Q: What surface of the target does the binder cover?

A: The target is the RGS domain of pig rhodopsin kinase GRK7. The binder, a helical protein of 94 residues, covers a mostly helical face where a hydrophobic patch lies between an arginine cluster and a glutamate-rich edge. All structures and outcomes here are model predictions, so experiments might show something different.

Q: Here is the target sequence: FNSLCEQQPIGRRLFRDFLATVPAYQEAMGFLEEVQSWELAEEGPAKGSTLQALVATCAVAPNPGQPHSFLSPALVTKCQAATTDEERASLVEQAKAEAMAFLQDQPFREFLVSPFYDKFL

And here is the starting binder: MSKEEVEEEFREDMREFSKLLKAGGGEEKDKELAKEMKRELRKAAKVMSAEDLKELKEDLLDFFLFATDKRIIRLVKQVKDVFNELIREKERAQ

The predicted pose of the binder on its target:
């Protein structure tokens, strides 16, 4: 995962194209894109609003077909209880790690045997 | 130098700057790397359209999508801001 995604832009692009074909995988990738948007936002009220919106999406009770099903129930509960932006930022960083761990397991293994990886080879 | 060669050179610079930033060296070194990457971007942009810059910006964001190091994220933010500035300039010149 790291050598392909860190060192080879074409491989990373193809992986993202593969993820887009599976709704649950595209949702995890979309979450990482939303987190990146927050990370790169200019300091100010808008960044705070984006952070609160991100945590709100993570705070949804687990349900089939709900967004962010890759998050652990413990993290979802903590997101529901969060009261400060410092706490929220820490939780979003943890959620990012969970999304990345999810994508590195089954989705990445499926990519390696997909037609998308054949283009890379 | 063709547009394609300039784009590939910038992507190689992204990889090199990521490695140098991870090697450390402190806040002053981080600032120097950021300045150098911005300078290389401005140089590359002279031969690129607004649409080319938008595509290259997306490559930057994609390359660092999985970054967790806050120093790398800070560098990406600075370079992204330069991309946005250059794109606006190109669009105004149309």
């Amino acid at each position: 995962f790291n050598s392909l995604c860190e060192q080879q832009p074409i491989g990373r692009r193809l992986f993202r194209d593969f993820l887009a074909t599976v709704p649950a995988y595209q949702e995890a990738m979309g979450f990482l894109e939303e987190v990146q948007s927050w990370e790169l936002a200019e300091e100010g009220p808008a960044k705070g609003s984006t952070l609160q919106a991100l945590v709100a999406t993570c705070a949804v009770a687990p349900n089939p077909g709900q967004p962010h099903s890759f998050l652990s129930p413990a993290l979802v509960t903590k997101c529901q209880a969060a009261t400060t932006d410092e706490e929220r930022a820490s939780l979003v960083e943890q959620a990012k790690a969970e999304a990345m761990a999810f994508l590195q397991d089954q989705p990445f293994r499926e990519f390696l045997v997909s037609p998308f990886y054949d283009k890379f080879l | 130098m063709s547009k394609e060669e300039v784009e590939e050179e910038f992507r190689e610079d992204m990889r090199e700057f990521s490695k140098l930033l991870k090697a450390g060296g402190g806040e002053e070194k981080d600032k120097e790397l950021a300045k150098e990457m911005k300078r290389e971007l401005r140089k590359a942009a002279k031969v690129m359209s607004a649409e080319d810059l938008k595509e290259l910006k997306e490559d930057l964001l994609d390359f660092f999508l999985f970054a967790t190091d806050k120093r790398i994220i800070r560098l990406v933010k600075q370079v992204k801001d330069v991309f946005n500035e250059l794109i606006r300039e190109k669009e105004r010149a149309q």

Say we engineer Arg15→Tyr/Leu65→Ile/Lys80→Val into the binder. Arg15 grazes target Gln7 and Pro9, loop residue Leu65 rests on target Leu32, Glu33 and Gln36, and Lys80 touches target Leu40 and hydrogen-bonds to its backbone. Gain, loss, or no real change in predicted binding?

A: A large gain, so this becomes the incumbent, the best design so far, on which mutations build. Ile65 additionally reaches target Arg16 and Met29, Val80 stays against Leu40 without the hydrogen bond, and Tyr15 remains peripheral. Binder Arg88 gains a salt bridge to target Glu42. Better loop packing may contribute, but no mutation can be credited alone.

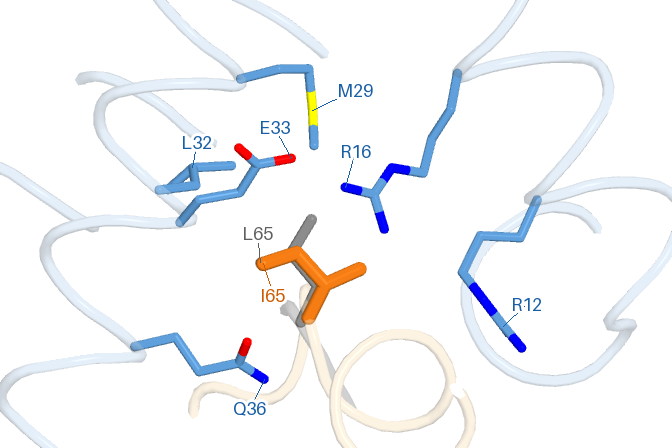
Binder Leu65→Ile, old side chain gray and new orange, with target Arg16, Met29, Leu32, Glu33 and Gln36 in blue. Here and below, any dashes link polar atoms that lie close in one sampled model; some don't hold up in repeat predictions, and the text doesn't count them.

Q: Binder Ile65 now contacts target Arg16, Met29, Leu32, Glu33 and Gln36. True or false: Ile65→His weakens predicted binding.

A: True, it becomes far weaker. Histidine keeps only Leu32 and Glu33 of those partners, probably because a flat, polar ring fits poorly where a branched hydrocarbon sits.

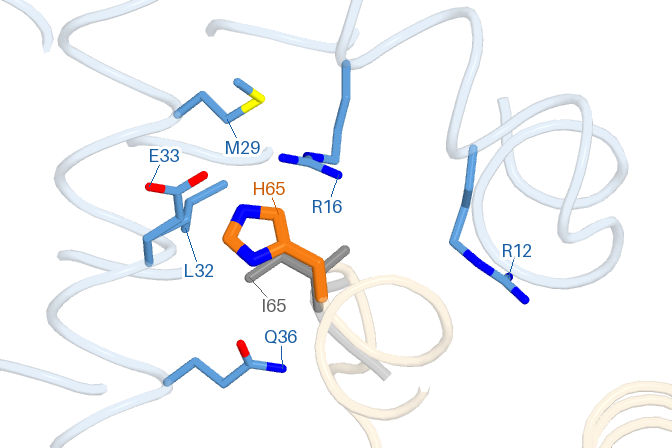
Binder Ile65→His beside target Met29, Leu32 and Glu33.

Q: Binder Leu61, in helix 3, lies against target Gln36 and makes a backbone hydrogen bond to it, while Lys38 and Arg71 lack steady target contacts. How should Lys38→Met/Leu61→Arg/Arg71→Asn rank against the incumbent?

A: Probably below it in predicted binding. Arg61 adds hydrogen bonds to target Gln36 and Ser37, so the contacts do not explain the likely drop.

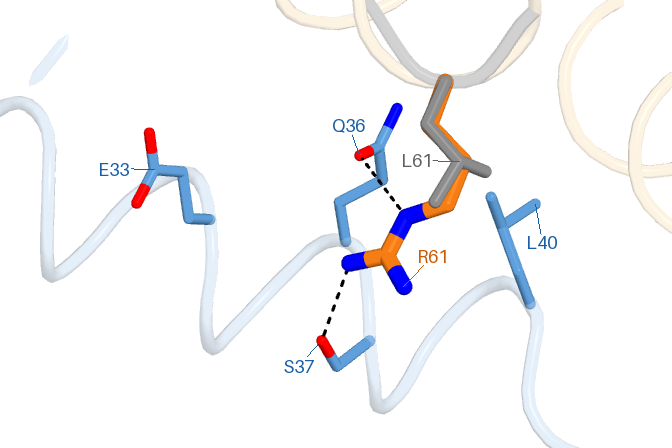
Binder Leu61→Arg beside target Gln36 and Ser37.

Q: Would Leu61→Thr/Phe63→Tyr/Ile65→Tyr count as affinity maturation? Leu61 meets target Gln36, Phe63 meets target Pro9, and Ile65 covers the patch around target Met29.

A: No, predicted affinity erodes. Thr61 shifts its packing to target Leu40, and Tyr63 makes little contact. Tyr65 hydrogen-bonds to target Glu33 but loses Leu32 and Gln36. Its ring may be too bulky, though the other mutations could share the blame.

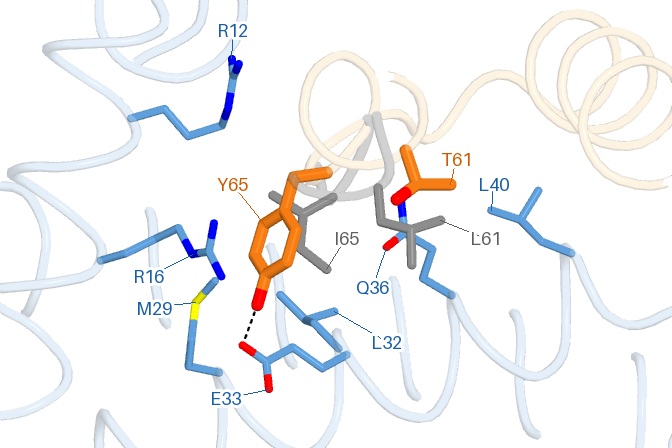
Binder Ile65→Tyr/Leu61→Thr with target Leu32, Glu33, Gln36 and Leu40.

Q: Say we introduce Phe64→Thr/Phe66→Leu/Lys77→Ile. Phe64 brushes target Gln36, and Lys77 touches target Leu40 and pairs with Glu43. Loop residue Phe66 nestles among target Phe1, Cys5, Glu6, Arg12, Phe15, Met29, Leu32 and Met100. Gain, loss, or no real change?

A: A large predicted loss. The binder cannot be placed reliably, so its new contacts are unknown. Shrinking the well-surrounded Phe66 is a plausible cause, but this variant does not isolate it.

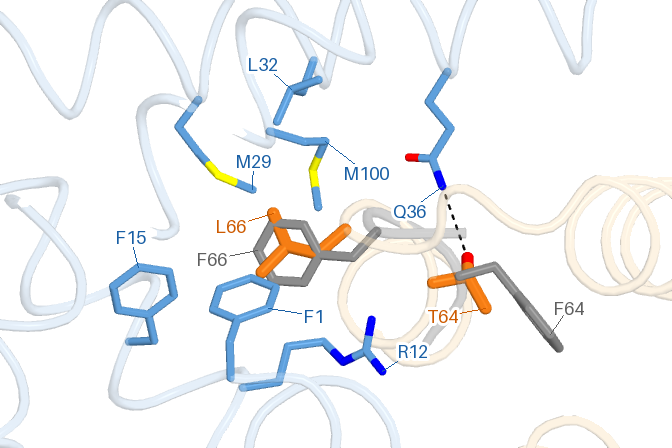
Binder Phe66→Leu/Phe64→Thr with target Phe1, Phe15, Leu32, Gln36 and Met100.

Q: Binder Thr68, in the loop, only skims target Lys96. True or false: Thr68→Ser makes a weaker binder.

A: False; predicted binding barely shifts. Serine skims the same lysine, suggesting that the threonine methyl group does little. The incumbent stays.

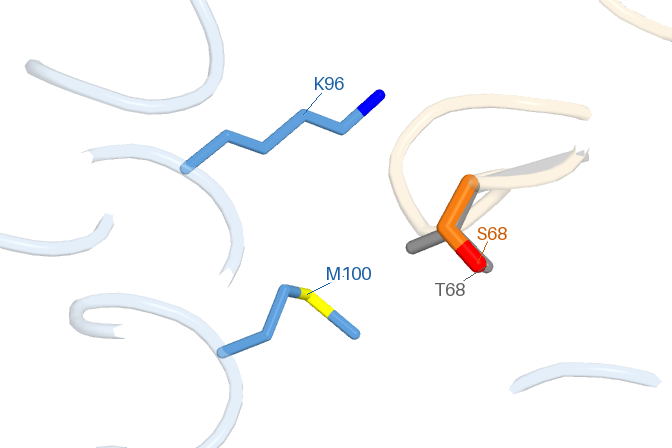
Binder Thr68→Ser near target Lys96 and Met100.

Q: Binder Phe63, in helix 3, leans on target Pro9. Where should Phe63→Asp rank in predicted binding?

A: Above the incumbent, which it replaces. Asp63 trades the proline contact for a salt bridge with target Arg12. A small acid likely suits this arginine-rich edge better than a hydrophobic ring.

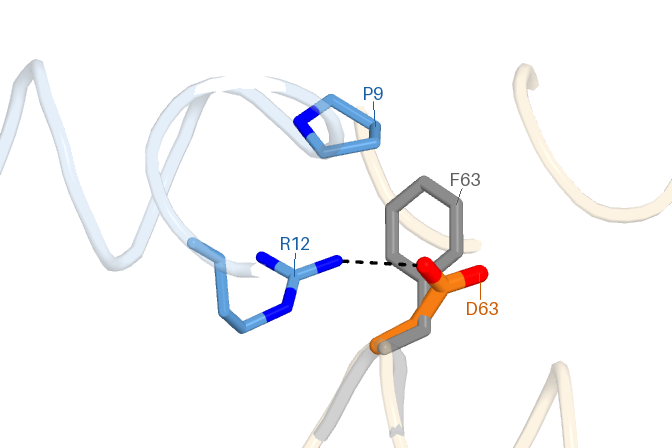
Binder Phe63→Asp beside target Pro9 and Arg12.

Q: Would Glu7→Ile/Asp63→His/Ala67→Thr mature affinity? Binder Glu7 has no steady target partner, Asp63 holds that salt bridge, and Ala67 makes a backbone hydrogen bond to target Lys96.

A: Yes, predicted affinity improves, and all three carry forward. His63 hydrogen-bonds to target Arg12, Thr67 keeps the backbone bond, and Ile7 remains unengaged. A salt bridge at 63 seems dispensable, but the contacts do not reveal which mutation helps.

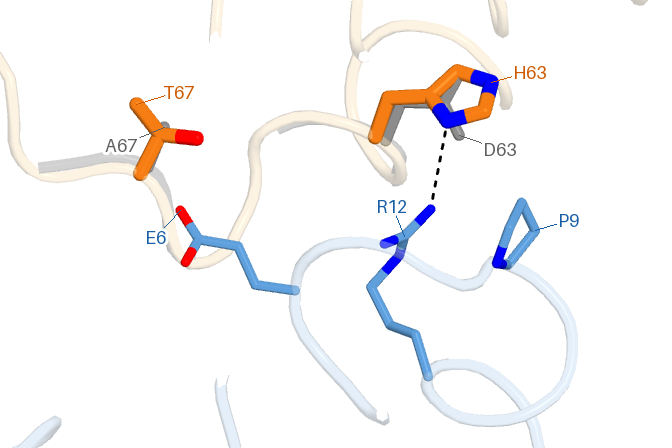
Binder Asp63→His/Ala67→Thr with target Glu6, Pro9 and Arg12.

Q: Say we make Lys22→Gln/Leu61→Lys/Asp81→Lys. Lys22 hydrogen-bonds to the backbone of target Glu6 near the like-charged Arg12, Leu61 meets target Gln36, and Asp81 sits near target Glu42. Gain, loss, or no real change?

A: No real change is predicted. Lys81 touches target Glu42 and Lys61 adds target Leu40, but Gln22 loses the hydrogen bond and binder Ile65 loses some packing. These effects may cancel, and the mutations are not kept.

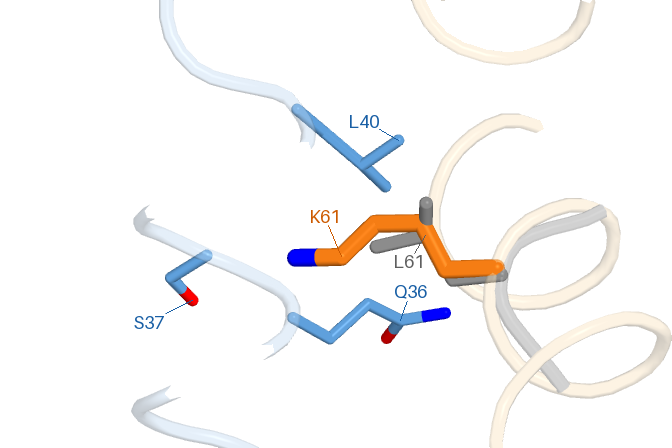
Binder Leu61→Lys beside target Gln36, Ser37 and Leu40.

Q: Binder Lys70, in helix 4, forms a salt bridge with target Glu93. True or false: Lys70→Tyr weakens binding.

A: False; computed binding hardly moves, and lysine stays. Tyrosine lies against target Glu93 and Glu39 and hydrogen-bonds to the latter, perhaps making up for the lost charge pair.

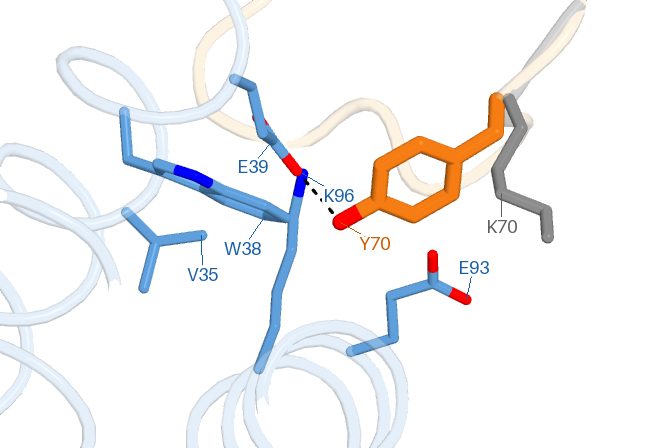
Binder Lys70→Tyr near target Glu39 and Glu93.

Q: How should Asp13→Leu/Lys22→Gln/Thr68→Ser rank? Binder Asp13 lacks a steady target contact, Lys22 bonds to target Glu6, and Thr68 grazes target Lys96 and Met100.

A: Level with the incumbent in predicted binding, so it is not adopted. Leu13 stays unengaged, Gln22 brushes target Glu6 and Gln7, and Ser68 skims target Lys96. These side chains appear to bear little load.

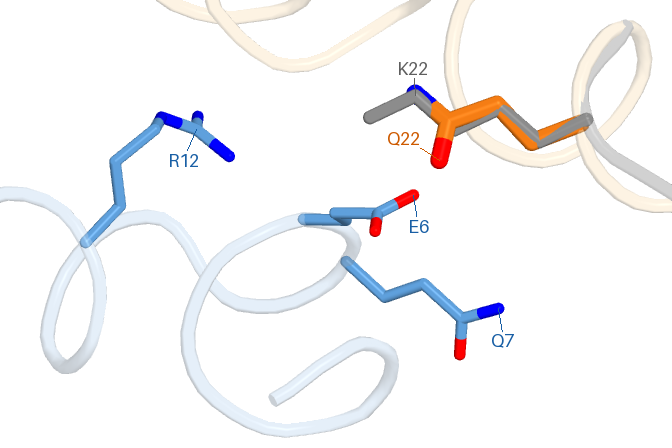
Binder Lys22→Gln near target Glu6, Gln7 and Arg12.

Q: Binder Ile65 spans target Arg16, Met29, Leu32, Glu33 and Gln36. Would Ile65→Leu be an affinity-maturing change?

A: No, it erodes predicted affinity. Leucine loses target Gln36, and binder His63 loses its bond to target Arg12. Since the two side chains are isomers, shape probably matters here as well as hydrophobicity.

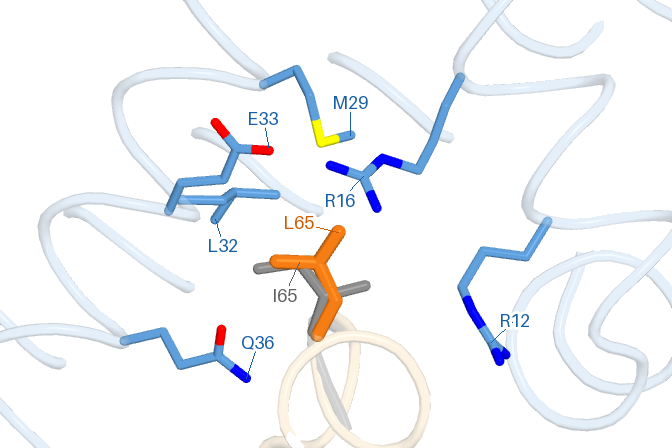
Binder Ile65→Leu with target Arg12, Met29, Leu32 and Gln36.

Q: Say we build His63→Gln/Phe64→Leu/Ile65→Val. His63 bonds to target Arg12, Phe64 grazes target Gln36, and Ile65 spans that same patch. Gain, loss, or no real change?

A: A predicted loss. Gln63 and Leu64 preserve their predecessors' contacts, whereas Val65 retains only target Met29. Valine branches like isoleucine but may be too short, although its effect is not isolated here.

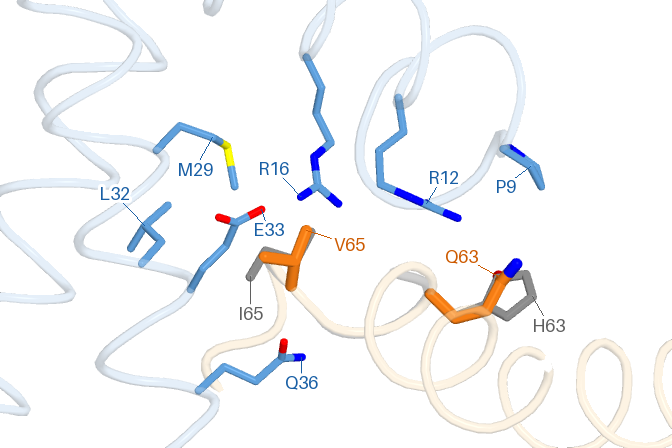
Binder Ile65→Val/His63→Gln with target Arg12, Met29 and Leu32.

Q: Binder Lys22, in helix 1, reaches the backbone of target Glu6 while lying near target Arg12. True or false: Lys22→Val weakens binding.

A: False; modelled binding is about the same, and the incumbent stands. Valine rests on target Glu6 and Gln7, where packing and reduced repulsion may offset the missing hydrogen bond.

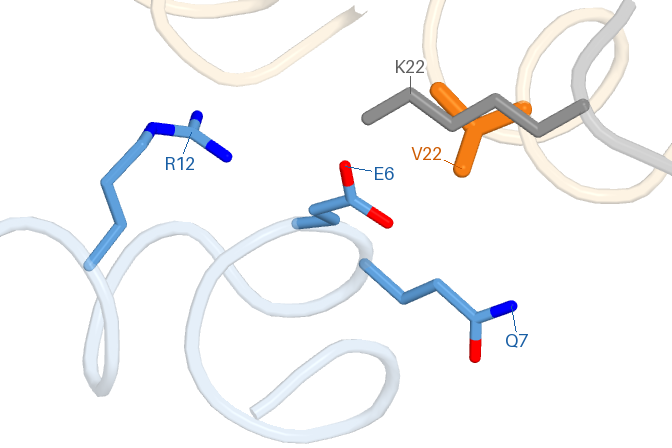
Binder Lys22→Val beside target Glu6, Gln7 and Arg12.

Q: Where should Lys22→Gln/Lys57→Leu/His63→Gln rank? Lys22 and His63 hydrogen-bond to target Glu6 and Arg12 respectively, while binder Lys57 has no lasting target contact.

A: Slightly below the incumbent in predicted binding. Gln63 keeps its bond, Gln22 does not, and Leu57 stays unengaged. Binder Ile65 slips from target Arg16 and Met29, and binder Tyr15 from target Pro9. Looser packing may contribute, though similar Ile65 losses are tolerated in an earlier variant.

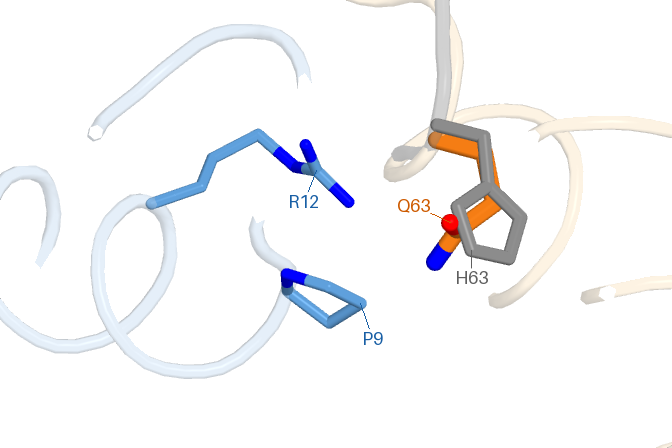
Binder His63→Gln beside target Pro9 and Arg12.

Q: Would Lys38→Arg/Phe64→Tyr/Lys77→Glu mature affinity? Binder Lys38 has no steady target partner, Phe64 brushes target Gln36, and Lys77, in helix 4, lies on target Leu40.

A: No, predicted affinity falls sharply. All three positions keep much the same contacts, though binder Val80 loses target Leu40 and Ile65 loses target Arg16. Glu77 may be repelled by target Glu39, Glu42 and Glu43, but the accompanying mutations leave that uncertain.

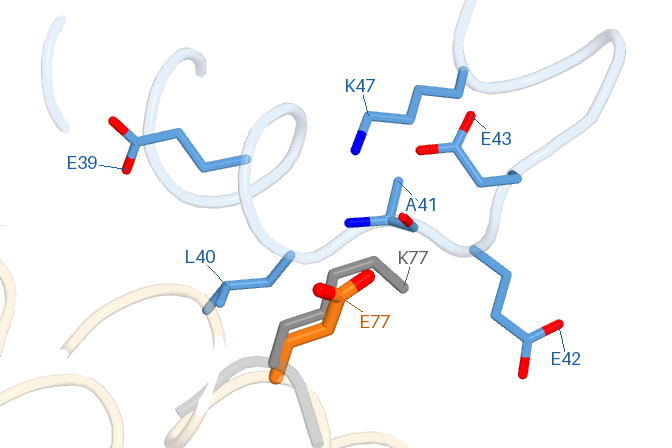
Binder Lys77→Glu with target Glu39, Leu40, Glu42 and Glu43.

Q: Binder Phe66 sits among target Phe1, Cys5, Arg12, Phe15, Met29, Leu32 and Met100. Say we engineer Phe66→Tyr. Gain, loss, or no real change?

A: No real change in predicted binding, so phenylalanine remains. Tyrosine keeps all those neighbours and adds target Glu6, suggesting that the ring does the work and the hydroxyl is tolerated.

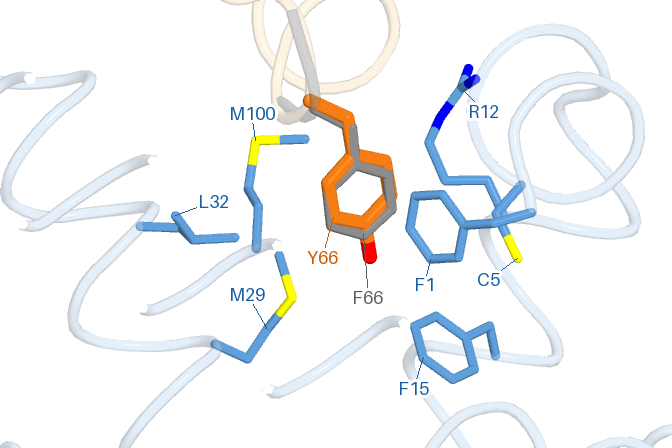
Binder Phe66→Tyr among target Phe1, Cys5, Phe15, Met29, Leu32 and Met100.

Q: Binder Leu61, His63 and Ile73 contact target Gln36, Arg12 and Glu39 respectively. True or false: Leu61→Trp/His63→Glu/Ile73→Tyr makes a weaker binder.

A: True, it is predicted to be far weaker. Yet Glu63 forms a salt bridge with target Arg12, and both new rings touch target Gln36 and Leu40, with Tyr73 hydrogen-bonding to Gln36. The contacts do not explain the loss, though two large rings might crowd one stretch of helix.

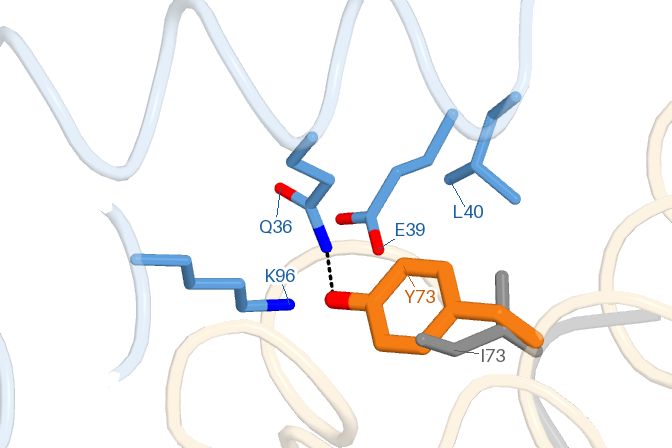
Binder Ile73→Tyr beside target Gln36, Glu39 and Leu40.

Q: Binder Lys70 pairs with target Glu93. How should Lys70→His rank against the incumbent?

A: Level with it in predicted binding, and it is not kept. Histidine scarcely reaches Glu93, which suggests that this salt bridge contributes little.

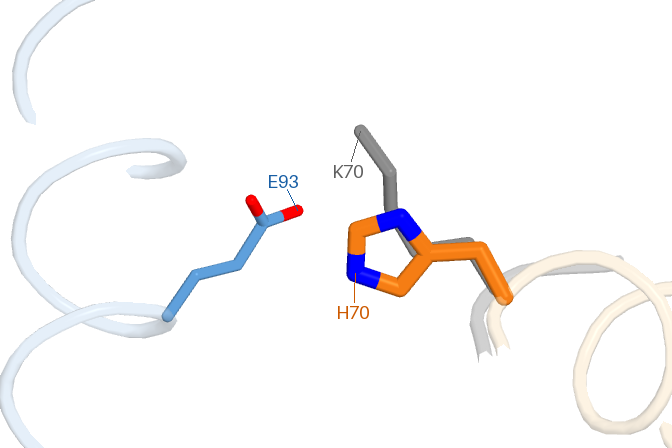
Binder Lys70→His near target Glu93.

Q: Which design is best overall?

A: The incumbent carrying Glu7→Ile/Arg15→Tyr/Phe63→His/Leu65→Ile/Ala67→Thr/Lys80→Val. It is predicted to bind far better than the start, with a confidently modelled interface.

Its sequence is: MSKEEVIEEFREDMYEFSKLLKAGGGEEKDKELAKEMKRELRKAAKVMSAEDLKELKEDLLDHFIFTTDKRIIRLVKQVVDVFNELIREKERAQ

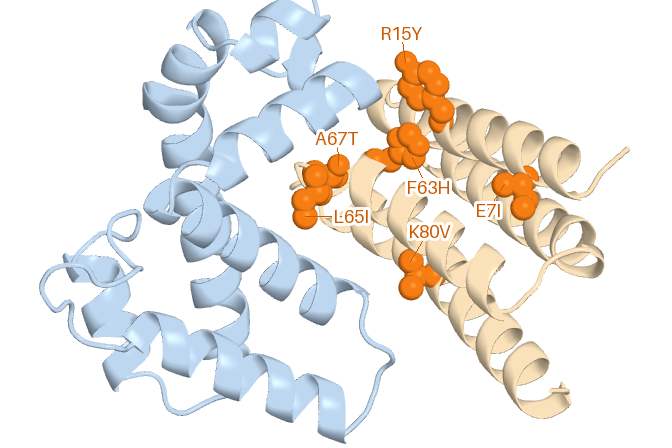
The final complex, with the target pale blue, the binder pale orange and side chains that differ from the start as orange spheres.

Q: What does this target want from a binder?

A: The predictions favor a hydrophobic loop at the centre of the interface. Binder position 65 does best with isoleucine, lying across target Met29, Leu32 and their neighbours. Position 66 accepts phenylalanine or tyrosine in the pocket lined by target Phe1, Phe15 and Met100.

Beside the loop, they favor polar partners for the target's arginines. Binder Asp62, never varied, pairs with target Arg12, Arg13 and Arg16. At binder position 63, aspartate beats phenylalanine, and the best design has histidine. Binder residues 61 and 67 supply backbone hydrogen bonds to target Gln36 and Lys96. Along helix 4, binder Ile73, Lys77 and Val80 cover target Glu39 and Leu40, while binder Arg88 pairs with target Glu42. Binder positions 22, 68 and 70 look permissive.

The predictions argue against histidine or leucine at binder position 65. Less certainly, since these mutations come in groups, they disfavor valine or tyrosine there, leucine at 66, an acid at 77, and large rings at both 61 and 73. Overall, they appear to reward matching shape and charge more than simply adding contacts.